# Exploring nanobody mutations against a Prevotellaceae acyltransferase

The target is an acyltransferase from Prevotellaceae: MRLIGIKIGKNAHIGANVTITMNCVLLTHYLTPHKDGNLTYDTGKLTIGNDVFIGANSVIATPVTIGDNVVIAAGSVVTRNIPSNCLVGGVPARVLRNFVVDK

The starting nanobody, numbered sequentially along its chain: QVQLVETGGGLVQPGGSLKLSCAASGSISFIFRMGWYRQAPGKQRELVATMYYTGHIKSEDSVKGRFTISRDNAKNTVYLQMNSLKPEDTAVYYCNAIVTGSDSGEYWGQGTQVTVSS

Folding the sequences together gives this model.
Amino acid sequence: MRLIGIKIGKNAHIGANVTITMNCVLLTHYLTPHKDGNLTYDTGKLTIGNDVFIGANSVIATPVTIGDNVVIAAGSVVTRNIPSNCLVGGVPARVLRNFVVDK
Amino acid sequence: QVQLVETGGGLVQPGGSLKLSCAASGSISFIFRMGWYRQAPGKQRELVATMYYTGHIKSEDSVKGRFTISRDNAKNTVYLQMNSLKPEDTAVYYCNAIVTGSDSGEYWGQGTQVTVSS
């Protein structure tokens, strides 16, 4: 298992023991449409906690906060923040299982 | 499906030692983490020690220095060496595994009783 990720700029913070597997895309920016028809290119912060596994071919499609002790199933498209202690998956990703909290 | 089988529980005097084993079997694609929880009567289940696939260990402060978690990846087995046992360690000890891939989920063993009593 190895990291084959996209470039992560200074708008991303990744904790300890995080595995980003093959062909994952992690975005720190997004397009904002406006009523006048214009688009702006905006930047958000991607935050990933500790002990996180991101399965292959997953997309973090917008800047989100991902907690600790998280598994992102392969092929997932993450569009919302992910709480700690869960398994998420799907397109768009949803919480599939909540794990027992470690306290 | 994944099955977890604990062994090694029993009755021991204060200050004694026990070693718990938990073997995972079945359709195991990838074990994200594997470890031990315990539940004493009338209390909530609490983490004792768990080990992530990276080798990162998380353990309860009250057992640090007394309990050591280890693993044998070839056997999909995790161990808990419990030394300097106290009556407060009396509980049912449950093996826990978080597995990902085709059989993803959180799995629990049936538990093994550890009783520390004179």

All structures and outcomes here are computed predictions, and none comes from an experiment.

## 1. What do F32W and Y53M do to the binder?

Predicted binding is reduced. In CDR1, Trp32 reaches target Thr19 and Val52 but leaves Asn69. In CDR2, Tyr53 hydrogen-bonds to target Thr19 and rests against target Phe53, whereas Met53 only grazes Thr19. Either mutation could be responsible, and neither is kept.

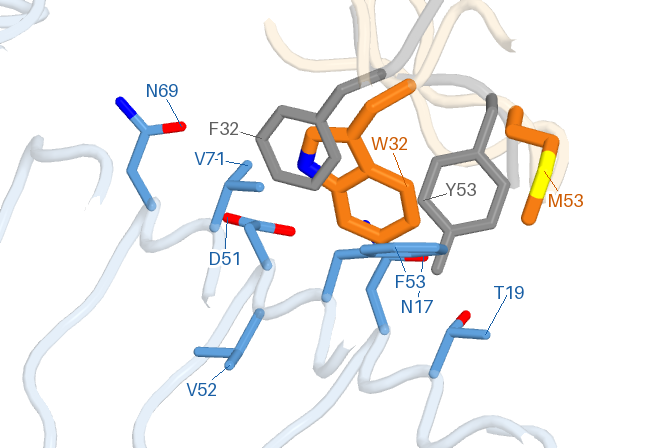
F32W and Y53M near target Thr19, Asp51 and Phe53, with old side chains gray, new ones orange and target residues blue. Each close-up shows one of several predicted models, with close polar atoms joined by dashes; only those that persist from model to model count as bonds in the text.

## 2. How does the pair F30Y and T54I fare?

It brings a large predicted loss. Tyr30 in CDR1 still meets target Phe53, and Ile54 in CDR2 adds target Arg2 to the existing Asn17 contact. Binder Tyr53, however, loses its hydrogen bond and its ring contact, which may outweigh the addition. The starting design stays.

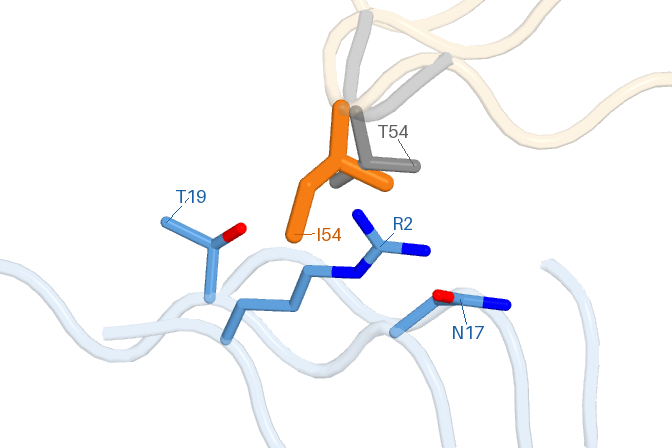
T54I beside target Arg2, Asn17 and Thr19.

## 3. What if F30Y comes with I98G?

This mutant is a far poorer predicted binder and is dropped. It cannot be placed reliably on the target, so contacts offer no explanation. Glycine removes the CDR3 side chain that lies against target Phe99, a plausible cost, though F30Y may contribute too.

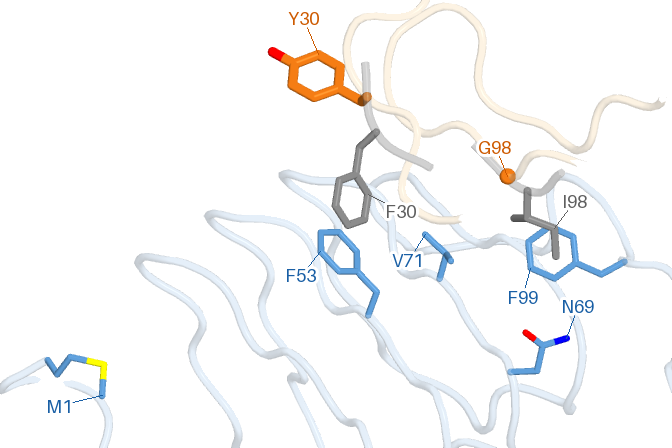
I98G and F30Y with target Phe53, Val71 and Phe99.

## 4. What does Y53S do alone?

The calculation disfavors it, and the starting design remains. Ser53 makes no lasting contact, giving up the tyrosine's hold on target Thr19 and Phe53. Serine also has a hydroxyl, but is probably too short to deliver it to Thr19.

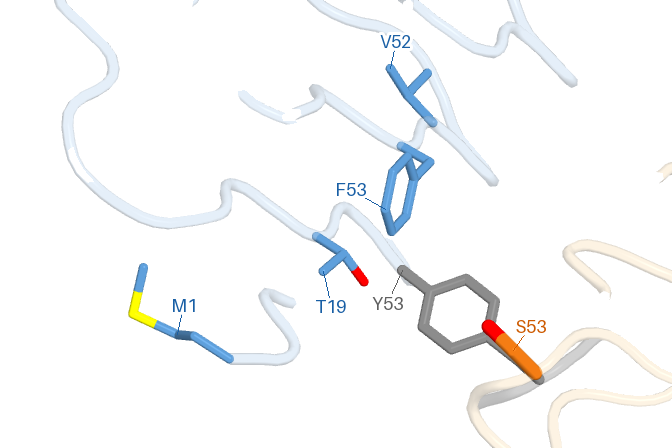
Y53S near target Thr19, Val52 and Phe53.

## 5. What happens with Y53N and S104L?

Predicted binding is improved, making this the best design so far. Asn53 keeps the hydrogen bond to target Thr19 without an aromatic ring. In CDR3, where Ser104 only brushes target Leu87 and Arg97, Leu104 settles against the nonpolar Leu87. Binder Arg33 also gains a hydrogen bond to target Asn69. Both mutations carry forward, their separate contributions unknown.

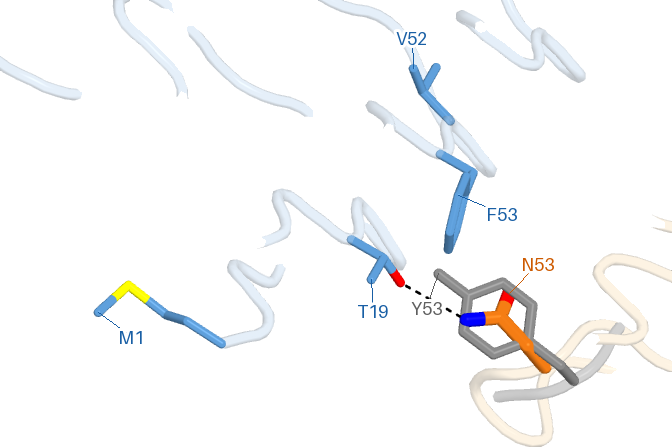
Y53N near target Thr19 and Phe53.

## 6. How does T54Q compare?

It is a poorer predicted binder than the best design so far, so Thr54 stays. Gln54 retains the contact with target Asn17 and adds a hydrogen bond to target Thr19. The contacts do not explain the loss.

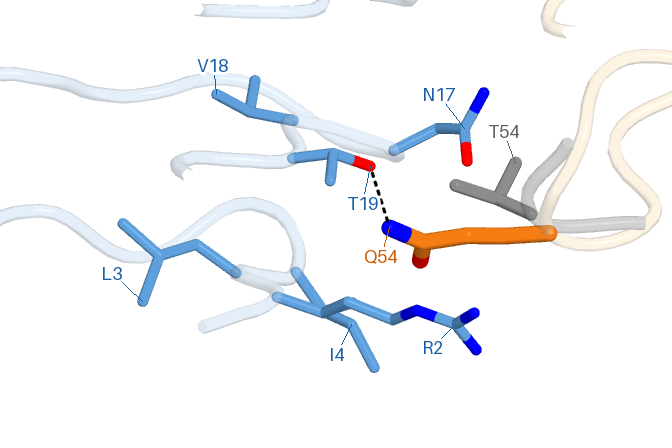
T54Q among target Arg2, Asn17 and Thr19.

## 7. What comes of F32W with E106D?

Predicted binding is essentially unchanged, and neither mutation is adopted. Trp32 trades target Asp51 for Thr19 and Val52, while Asp106 in CDR3 touches target Arg97 as well as Phe99. Binder Tyr52 and Asn53 lose their hydrogen bonds, but Thr54 gains one and Lys58 adds a salt bridge, so the changes may cancel.

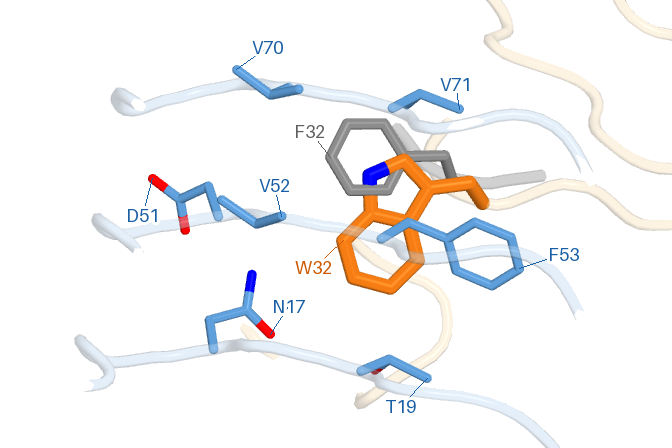
F32W with target Thr19, Val52, Phe53 and Val71.

## 8. How do Y52L and T54S affect the design?

The calculation strongly disfavors this CDR2 pair, which is discarded. No dependable binding arrangement emerges. Leucine cannot reproduce the hydrogen bond from binder Tyr52 to target Asn69, or its flat surface against target Asp51. That may matter, although Y52L is not tested alone.

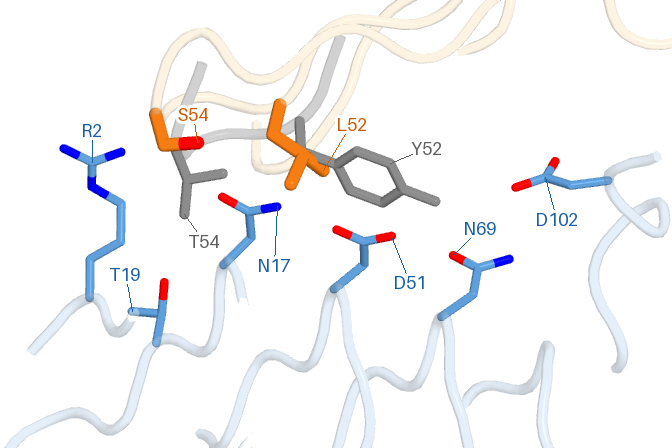
Y52L and T54S near target Asn17, Asp51 and Asn69.

## 9. What is the effect of T100V?

Predicted binding stays about level, and the binder keeps Thr100 in CDR3. Threonine and valine have similar shapes, and both sit against target Phe53 and Val71, suggesting that the hydroxyl matters little here.

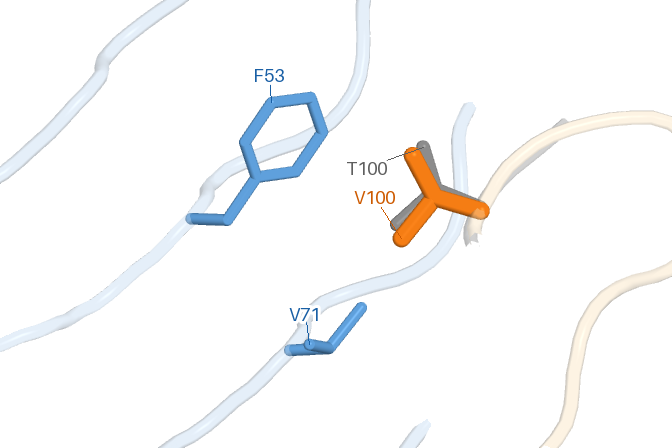
T100V beside target Phe53 and Val71.

## 10. What do N53Q and L104W do together?

They give a large predicted loss and are set aside. Trp104 spreads beyond target Leu87 to Ala73 and Leu96, but Gln53 loses the hydrogen bond to target Thr19. Glutamine's extra carbon may misplace the amide, or the bulky tryptophan may disturb the fit.

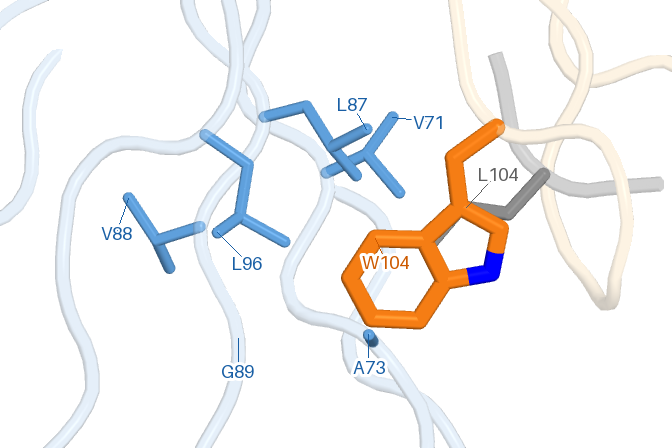
L104W with target Ala73, Leu87 and Leu96.

## 11. How does the binder respond to I98F?

Predicted binding is sharply reduced, so Ile98 stays. Phe98 touches target Val71 and Leu87 in addition to Phe99. Meanwhile target Asp102 loses its salt bridge to binder Arg33, its hydrogen bond to Tyr37 and its packing with Lys58. The larger ring seems to gain nonpolar contact at the expense of this polar cluster.

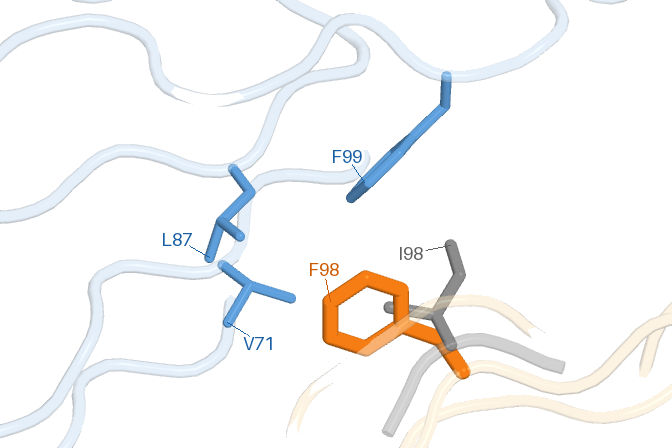
I98F among target Val71, Leu87 and Phe99.

## 12. What about N53T with I98V?

The mutant is a much poorer predicted binder and is not kept. Val98 still meets target Phe99, but Thr53 loses the bond to target Thr19, and binder Arg33 loses its salt bridge to target Asp102. Threonine may lack the reach, though the two effects cannot be separated.

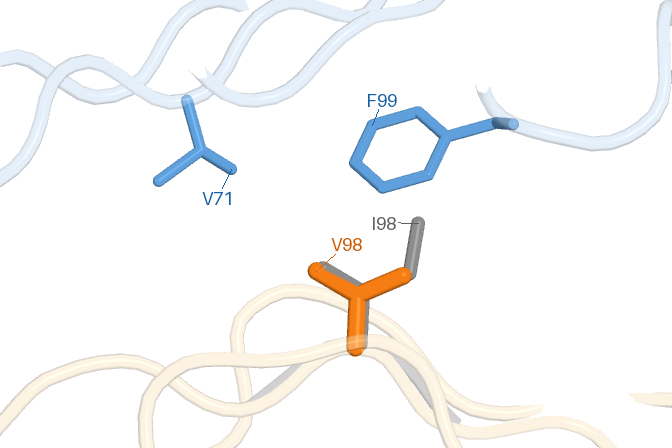
I98V beside target Val71 and Phe99.

## 13. What follows from F30I and F32W?

A large predicted loss follows, and both binder phenylalanines remain. Ile30 no longer reaches target Phe53, and binder Asn53 loses its hydrogen bond, although Trp32 adds target Val52 and Asn69. Since mutant 7 tolerates F32W, the missing ring at position 30 is a reasonable but unproven suspect.

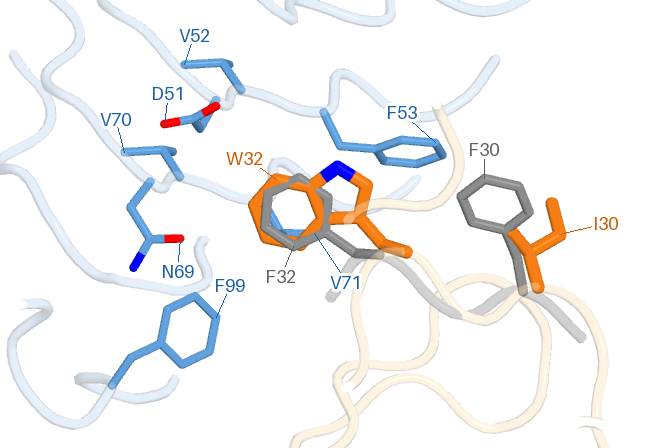
F32W and F30I near target Val52, Phe53 and Asn69.

## 14. How do V99L and E106P fare?

The calculation favors this CDR3 pair, which becomes the best design so far. Binder Val99 has no stable contact, while Leu99 lightly touches target Val71 and Leu87. Pro106 keeps the contact with target Phe99 and adds Arg97, which binder Leu104 now meets too. Proline may steady the loop, but neither mutation is tested alone.

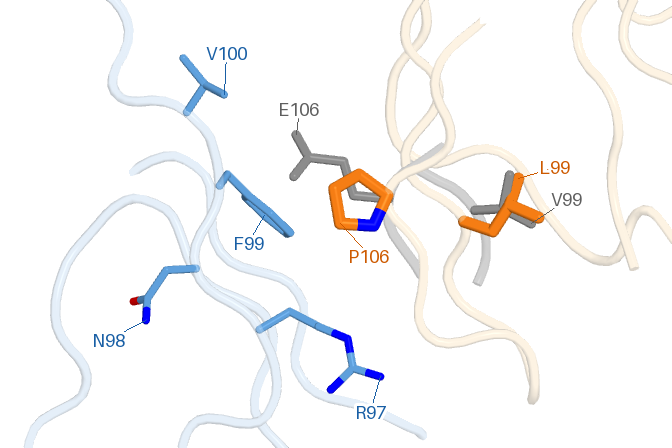
E106P and V99L with target Arg97, Phe99 and Val100.

## 15. What does L104Q change?

It yields a predicted gain and is carried forward. Gln104 only skims target Arg97, which Leu104 touches more fully, yet binder Ser102 gains a backbone hydrogen bond to that arginine. A polar side chain may suit this charged neighbor and let the loop settle.

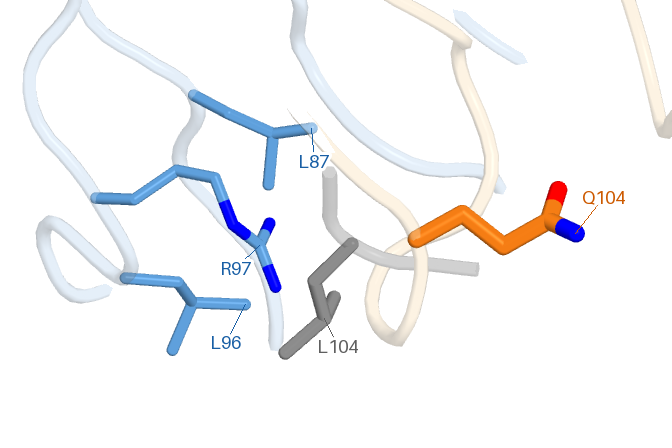
L104Q near target Leu87, Leu96 and Arg97.

## 16. What happens with T54D and P106I?

Predicted binding is greatly reduced, and the pair is rejected. Asp54 still touches target Asn17 but lies close to target Asp51, where the negative charges probably repel. Ile106 contacts target Arg97 and Phe99, but the binder shifts and its Ser102 loses the backbone hydrogen bond. Removing the proline may also contribute.

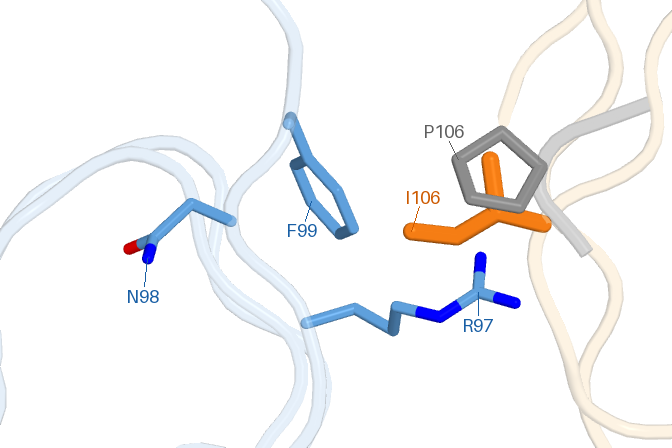
P106I beside target Arg97, Asn98 and Phe99.

## What does this target want from a binder?

The best design overall is mutant 15, a far better predicted binder than the start, carrying Y53N, V99L, S104Q and E106P: QVQLVETGGGLVQPGGSLKLSCAASGSISFIFRMGWYRQAPGKQRELVATMYNTGHIKSEDSVKGRFTISRDNAKNTVYLQMNSLKPEDTAVYYCNAILTGSDQGPYWGQGTQVTVSS

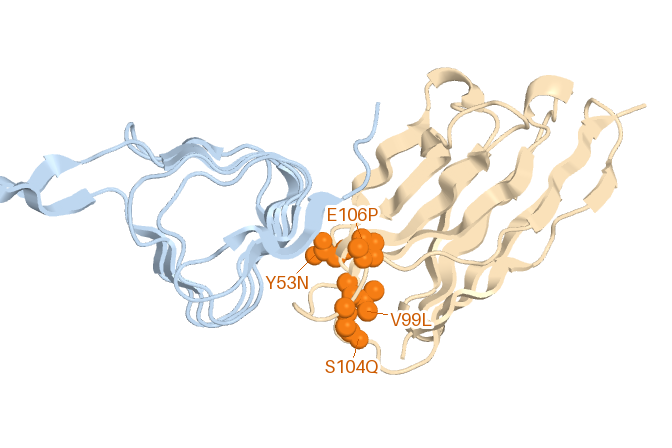
The final complex, with the target pale blue, the binder pale orange and side chains that differ from the start as orange spheres.

The predictions favor keeping binder Phe30 and Phe32 against target Phe53, and the medium-sized, nonpolar Ile98 against target Phe99. Binder position 100 accepts threonine or valine.

Among polar contacts, the favored design surrounds target Asp102 with binder Arg33, Tyr37 and Lys58. Binder Tyr52 and His56 hydrogen-bond to target Asn69 and Asp51, respectively. Binder position 53 appears to prefer a side chain that can bond to target Thr19, as asparagine and tyrosine do. In CDR3, the calculation favors Leu99 with Pro106, and glutamine over leucine at 104, with backbone hydrogen bonds linking the loop to target Arg97.

The predictions argue against phenylalanine at binder position 98 and glutamine at 54. Paired mutations also caution against a negative charge near target Asp51 and against replacing binder Phe30 or Tyr52. Larger side chains often touch more of this target without improving predicted binding, so each new contact should be weighed against the ones it displaces.